Mutating a nanobody against a UspA domain-containing protein

The target is a UspA domain-containing protein from Xanthomonadaceae.

Target sequence: MKILVAVDGSDISLRAVKFVIALNRELAKPARVTLLAVDPPTFPGVETRIGSKAVRELHEESLEQMLRDARRSLSRAKLDLTERAEIGDVAETILAVARKDKADLIVMGSHGRGAVKGILLGSVSSKVIAQGDIPVTIVR

Starting nanobody, numbered sequentially like the target: EVQLVESGGGLVQPGRSLTLSCAASGFILRIAFTGWYRQAPGKQRELVAAIVRNFTHYADSVKGRFTISRDNAKNSIYLQMNSLRPEDTALYYCAAGLNGEDYDYWGQGTQVTVSS

Predicted structure:
């Protein structure tokens, strides 16, 4: 079973990771898991101000913060782990990676880092559900 | 309207510290870039430190000595300047770039003079 789990370093996304670990224990064979983090591009004009090298460093640091705790948790599980760090539109990139890897399941949190109280789904999870044709598990 | 007001400059001896403050008014959620620039007499304005989202960036000449920070509750950014040197003498400007705009907003500047 090929599972894509999308994370952004939030507590909700780490609960999605815990769900994948628990699901893997129920499988006859270890899951093939892709751990994905996606960092959106900087706004126009940021690169002109701090330079291309600094923008690359910005993305590397942001992606590492998104991945660090999830990587730690998943590496202790008995599963086949592949890590992917991408820059782009978050929902589009999740769907593109899932299709390319032929994922059987996408797992993600209901919200990301900017969770708004009283909203049931964040914008990324809403778009992934609406625009994808791969089964999605939303973890609260 | 976005306005930026710097404070905290002054005359200090080499090796001492200063903290610059920049109070912003306006819609802070639109800010894509905040930073400190400086201009010494006869030189071009140069970027000293910047914050983009949660990423901090420093000019090589100030790494390890200066720290930029942001307090969103006070709509303020700060520059902690440690181990000041005579070559840090300049007019220091606070700047902000808003999402969707091609130009920065600037404060009037605050003078920092490092001299015996």
């Amino acid at each position: 079973m090929k599972i894509l789990v999308a994370v952004d370093g939030s507590d909700i996304s780490l609960r999605a990771v815990k769900f994948v670990i628990a699901l893997n224990r129920e499988l006859a064979k270890p899951a093939r898991v892709t751990l994905l983090a996606v960092d959106p591009p900087t706004f126009p004009g940021v690169e002109t101000r701090i330079g291309s090298k600094a923008v690359r460093e910005l993305h590397e640091e942001s992606l590492e913060q998104m991945l660090r705790d999830a990587r730690r948790s998943l590496s202790r599980a008995k599963l086949d782990l592949t890590e992917r760090a991408e820059i782009g539109d978050v929902a589009e990139t999740i769907l593109a990676v899932a299709r390319k890897d032929k994922a059987d399941l996408i797992v993600m949190g209901s919200h990301g880092r900017g969770a708004v109280k009283g909203i049931l789904l964040g914008s990324v999870s809403s778009k992934v559900i609406a625009q994808g044709d791969i089964p999605v598990t939303i973890v609260r | 309207e976005v306005q930026l007001v710097e404070s905290g400059g002054g005359l200090v001896q080499p090796g001492r510290s200063l903290t610059l403050s920049c109070a912003a008014s306006g819609f802070i959620l639109r800010i894509a870039f905040t930073g400190w620039y400086r201009q010494a007499p006869g030189k071009q304005r140069e970027l000293v430190a910047a914050i983009v989202r949660n990423f901090t960036h420093y000019a090589d000449s100030v790494k390890g000595r200066f720290t930029i920070s942001r307090d969103n509750a006070k709509n303020s950014i700060y520059l902690q300047m440690n181990s000041l040197r005579p070559e840090d003498t300049a007019l220091y400007y606070c700047a902000a770039g808003l999402n969707g705009e091609d130009y920065d907003y600037w404060g009037q500047g605050t003078q920092v003079t490092v001299s015996s």

Every structure here, and every change in binding, is a computational estimate rather than a measurement.

Introduced into the binder, N99D and D104G give a predicted affinity that is severely compromised. In the starting design's CDR3 loop, N99 rests against target F43, while D104 lies against target R49 and forms a salt bridge with it. The mutant cannot be placed reliably on the target, so its contacts are unknown. Losing the salt bridge and putting a charge beside an aromatic ring could both be costly.

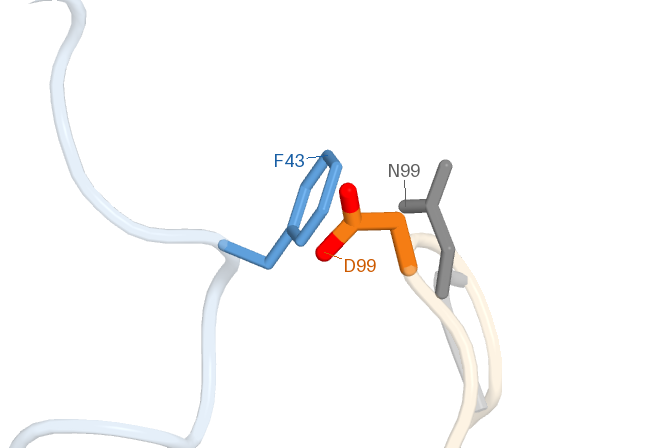
N99D overlaid on the earlier design's pose near target F43, with the old side chain gray, the new one orange and the target blue. Throughout, dashed lines are the polar contacts of just the one model drawn; the discussion ignores those that don't recur across predictions.

Following V52A and R53K, the complex shows greatly impaired binding in the prediction. In CDR2, V52 touches target V46 and L58, and R53 makes a salt bridge to target D39 and a hydrogen bond to the backbone of target P40. No dependable pose emerges for the mutant. Alanine offers less hydrophobic surface, and lysine keeps arginine's charge without its hydrogen-bonding geometry, so either mutation may be responsible.

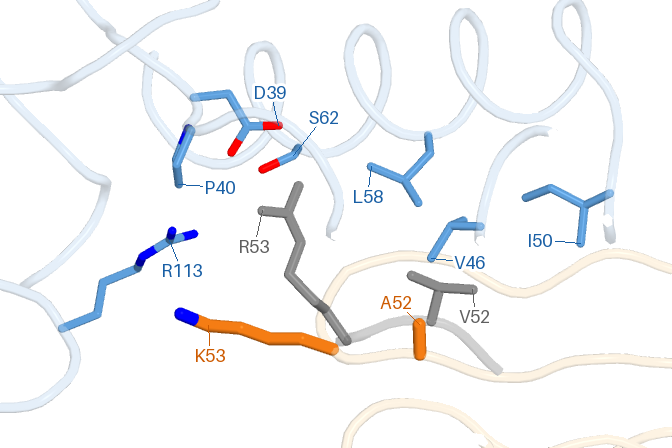
V52A and R53K on the earlier pose, with target D39, P40, V46 and L58.

Carrying H57I and D104Y, the binder forms an interaction predicted to be weaker than that of the running best, still the starting design. H57 in CDR2 normally sits against target I50 and A54, both helical residues. The new contacts are uncertain, but isoleucine may fit there less well than a flat ring, and tyrosine cannot supply the negative charge that pairs with target R49.

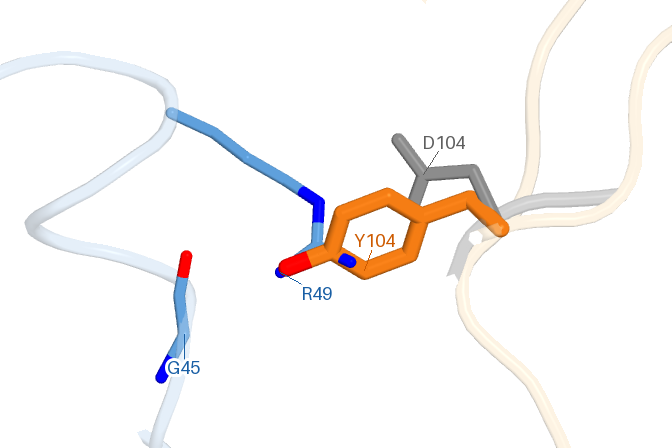
D104Y on the earlier pose, with target G45 and R49.

R53I yields a binder that, compared to the running best, is expected to grip the target far less firmly. Its position on the target is unresolved, but an isoleucine side chain can neither pair with target D39 nor donate a hydrogen bond to the P40 backbone. As this mutation stands alone, it suggests that those polar links matter a great deal.

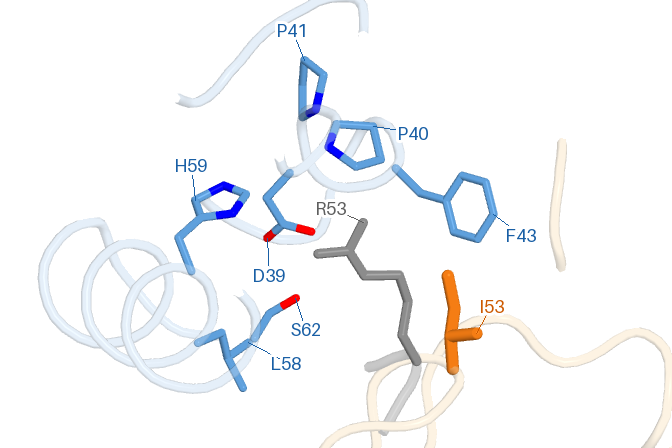
R53I, with target residues including D39, P40, L58 and S62.

Binding is modelled for F33S, which hurts it badly. F33 in CDR1 leans on target R49, whose long side chain and flat charged end make a good surface for an aromatic ring. The serine mutant has no convincing bound arrangement. A small polar residue probably leaves too much of that surface uncovered.

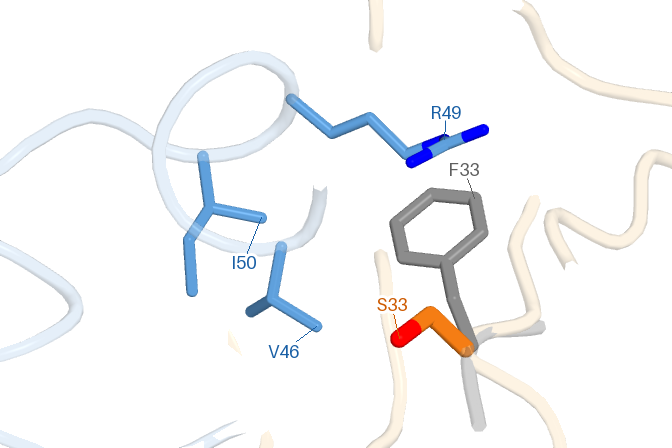
F33S on the earlier pose, with target V46, R49 and I50.

Introduced into the binder, D104Q gives a computed affinity that is sharply reduced. Glutamine is still polar, but it is longer than aspartate and neutral, so it cannot keep the salt bridge to target R49. With no trustworthy structure of the mutant, the lost charge is the likeliest explanation, and it fits the earlier mutants with glycine and tyrosine here.

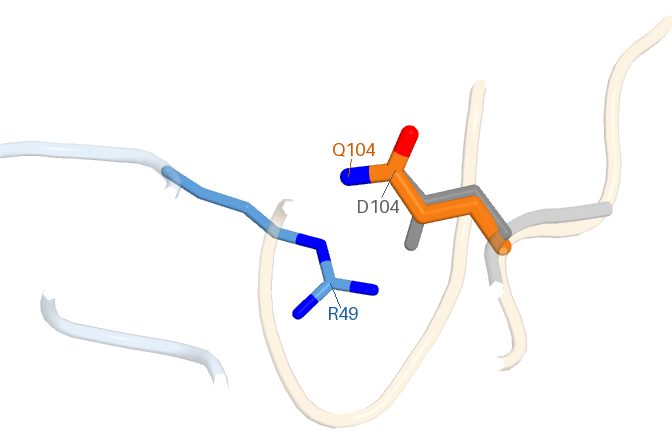
D104Q on the earlier pose, with target R49.

Following N99W, the complex shows improved predicted binding. Both the old asparagine and the new tryptophan lie against F43, in a target loop. The partner is the same, but a broad aromatic side chain probably suits that nonpolar ring better than a small amide does. N99W is carried forward in the new running best.

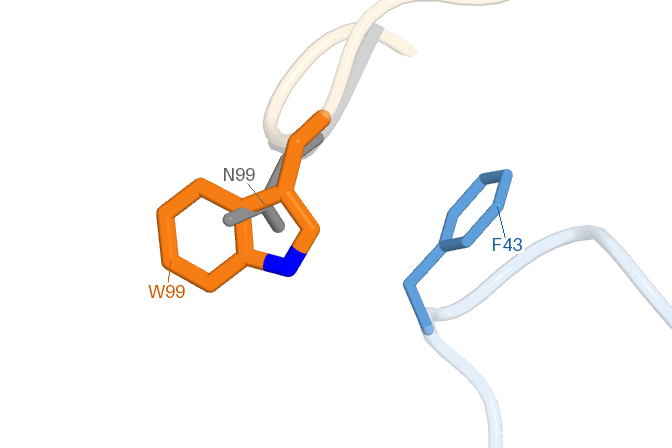
N99W, with target F43.

Carrying R53Y and D104Q, the binder forms a modelled interaction much weaker than that of the running best. The mutations remove the charges that pair with target D39 and R49, and no clear pose remains. D104Q was already very damaging alone, so this mutant says little about tyrosine itself.

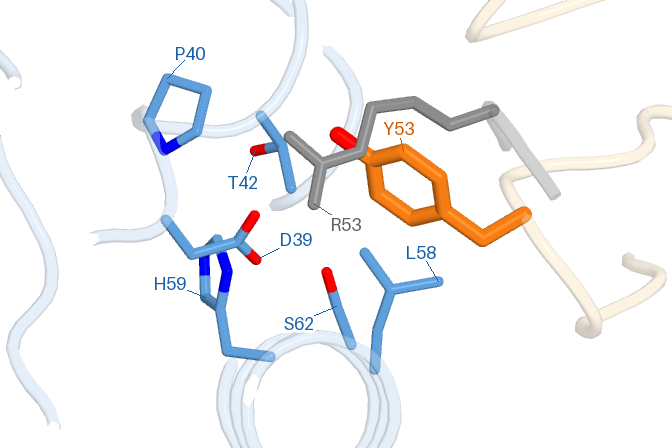
R53Y, with target residues including D39, P40, L58 and S62.

H57L and E101D yield a binder predicted to hold the target much less firmly than the running best does. Leucine replaces the ring that meets target I50 and A54, while aspartate shortens a CDR3 side chain that only grazes target R49. The mutant's contacts cannot be assigned. Histidine's closer involvement makes H57L the likelier cause, though the two effects are not separated.

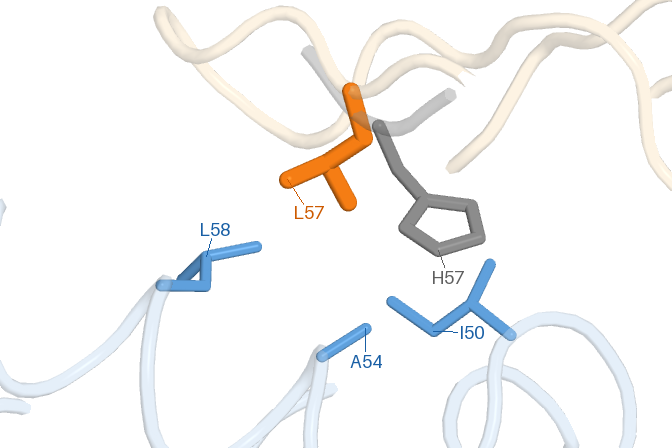
H57L, with target I50, A54 and L58.

Binding is computed for F55H, which hurts it considerably. F55 in CDR2 lies along a target helix, against A54, E57 and L58. Histidine keeps a ring, but a smaller and more polar one, and the mutant does not settle into a credible pose. This patch seems to need a broad hydrophobic face.

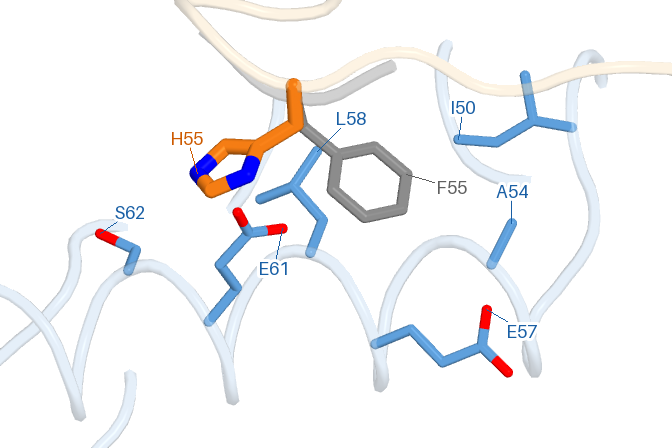
F55H, with target residues including A54, E57 and L58.

Introduced together, G97L and W99L give a predicted affinity that is improved. In CDR3, G97 hardly reaches target R49, whereas L97 presses against both G45 and R49. L99 keeps the contact that tryptophan made with target F43, and elsewhere binder F33 and V52 now reach target I50. Filling the space beside glycine is a plausible source of the gain, but neither mutation is tested alone. Both join the running best.

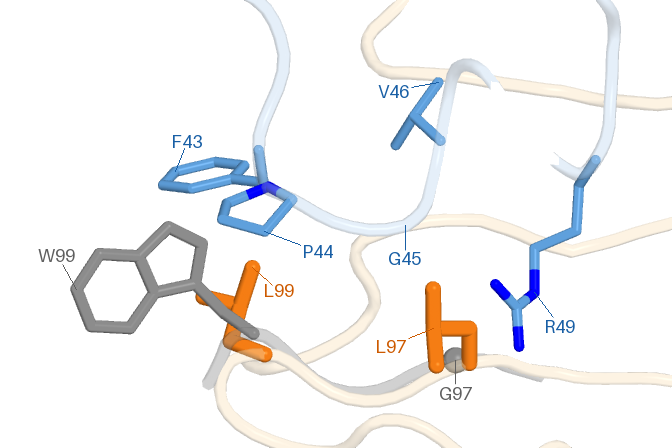
G97L and W99L, with target F43, P44, G45, V46 and R49.

Following F33Q and H57L, the modelled complex shows heavily impaired binding. In the running best, F33 covers target R49 and I50, and H57 covers I50 and A54. Where the mutant would sit is unclear. Replacing both rings probably disrupts the packing around target I50, in line with earlier losses involving these positions.

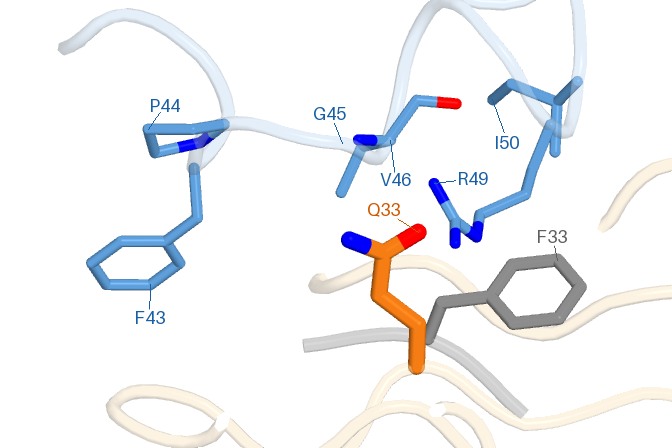
F33Q on the earlier pose, with target residues including V46, R49 and I50.

Carrying R53F and D104Y, the binder forms an interaction expected to be far weaker than that of the running best. By now R53 has a hydrogen bond to target S62 as well as its links to D39 and P40, and D104 still pairs with target R49. The mutant has no reliable placement, and aromatic bulk appears to be a poor substitute for these complementary charges.

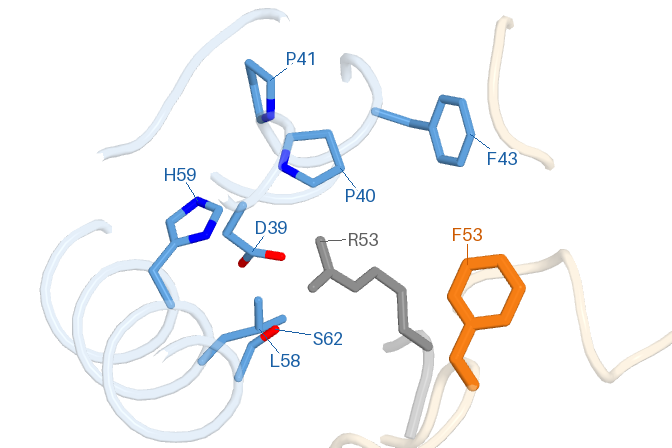
R53F on the earlier pose, with target residues including D39, P40 and S62.

L29V and L99P yield a binder predicted to grip the target more firmly than the running best does. Position 29 in CDR1 makes no consistent target contact with either residue, and P99 stays against target F43. The surrounding interface shifts: binder F33 gains target V46, F55 gains I50 and L97 gains F43. Meanwhile the binder's framework L47 loses target I50, and V52 loses I50 and L58. Proline may stiffen CDR3 in a useful shape, but the contacts do not reveal which mutation helps. Both are carried forward.

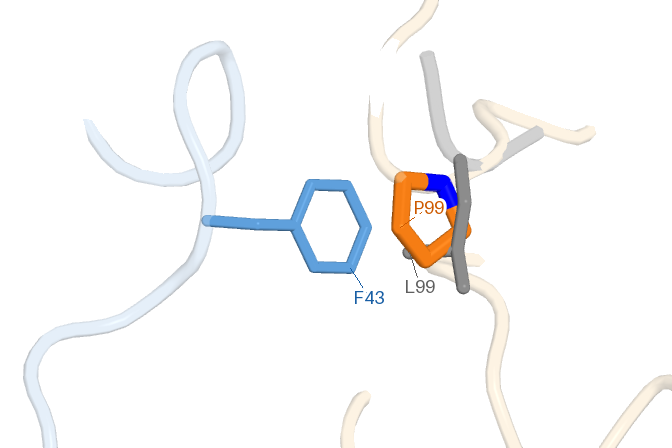
L99P, with target F43.

Binding is predicted for H57V, which hurts it greatly. Histidine was resting on target I50 and A54, and with valine no well-defined complex emerges. Isoleucine, leucine and valine have all appeared here in losing mutants, so histidine's flat shape or polarity may matter more than simple hydrophobicity. The contacts do not explain why H57I with D104Y cost less than single mutations at either position.

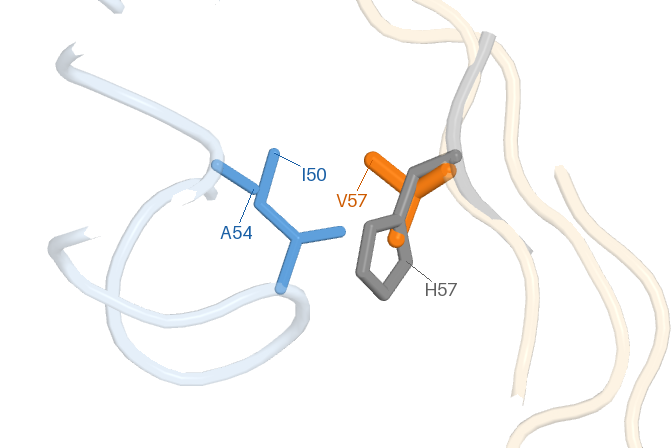
H57V on the earlier pose, with target I50 and A54.

The best design overall differs from the start by L29V, G97L and N99P. It is predicted to bind far better than the start, and its interface is modelled with confidence.

Final sequence: EVQLVESGGGLVQPGRSLTLSCAASGFIVRIAFTGWYRQAPGKQRELVAAIVRNFTHYADSVKGRFTISRDNAKNSIYLQMNSLRPEDTALYYCAALLPGEDYDYWGQGTQVTVSS

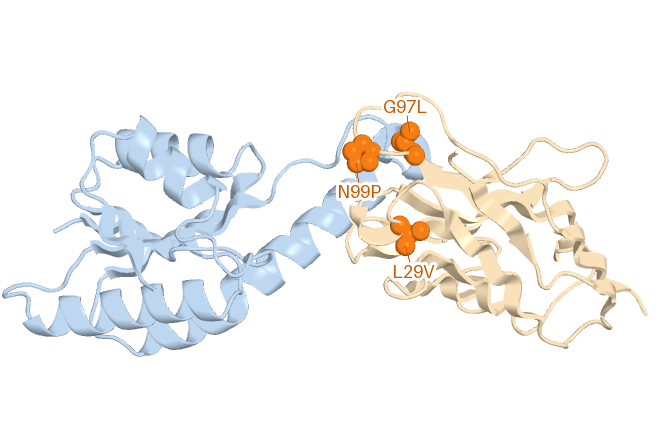
The final complex, with the target pale blue, the binder pale orange and the side chains that differ from the start as orange spheres.

The predictions favor a binder that combines complementary charges with close hydrophobic packing. Arginine at binder position 53 pairs with target D39 and hydrogen-bonds to the P40 backbone and S62, despite the like charge of target R113 nearby. Aspartate at 104 pairs with target R49. Rings suit the target's helical surface: binder F33 covers target V46, R49 and I50 along with loop residue F43, binder F55 spans I50, A54, E57, L58 and E61, and binder H57 meets I50 and A54. Valine at 52 adds a small hydrophobic contact with target V46.

In CDR3, the favored design has leucine at 97, reaching target F43, G45 and R49, and a nonpolar residue at 99 against F43. Tryptophan, leucine and proline at 99 all appear in improved mutants, though only tryptophan is tested alone. The predictions argue against removing the charge at 53 or 104, putting smaller polar residues at 33 or 55, and exchanging the histidine at 57 for an aliphatic side chain.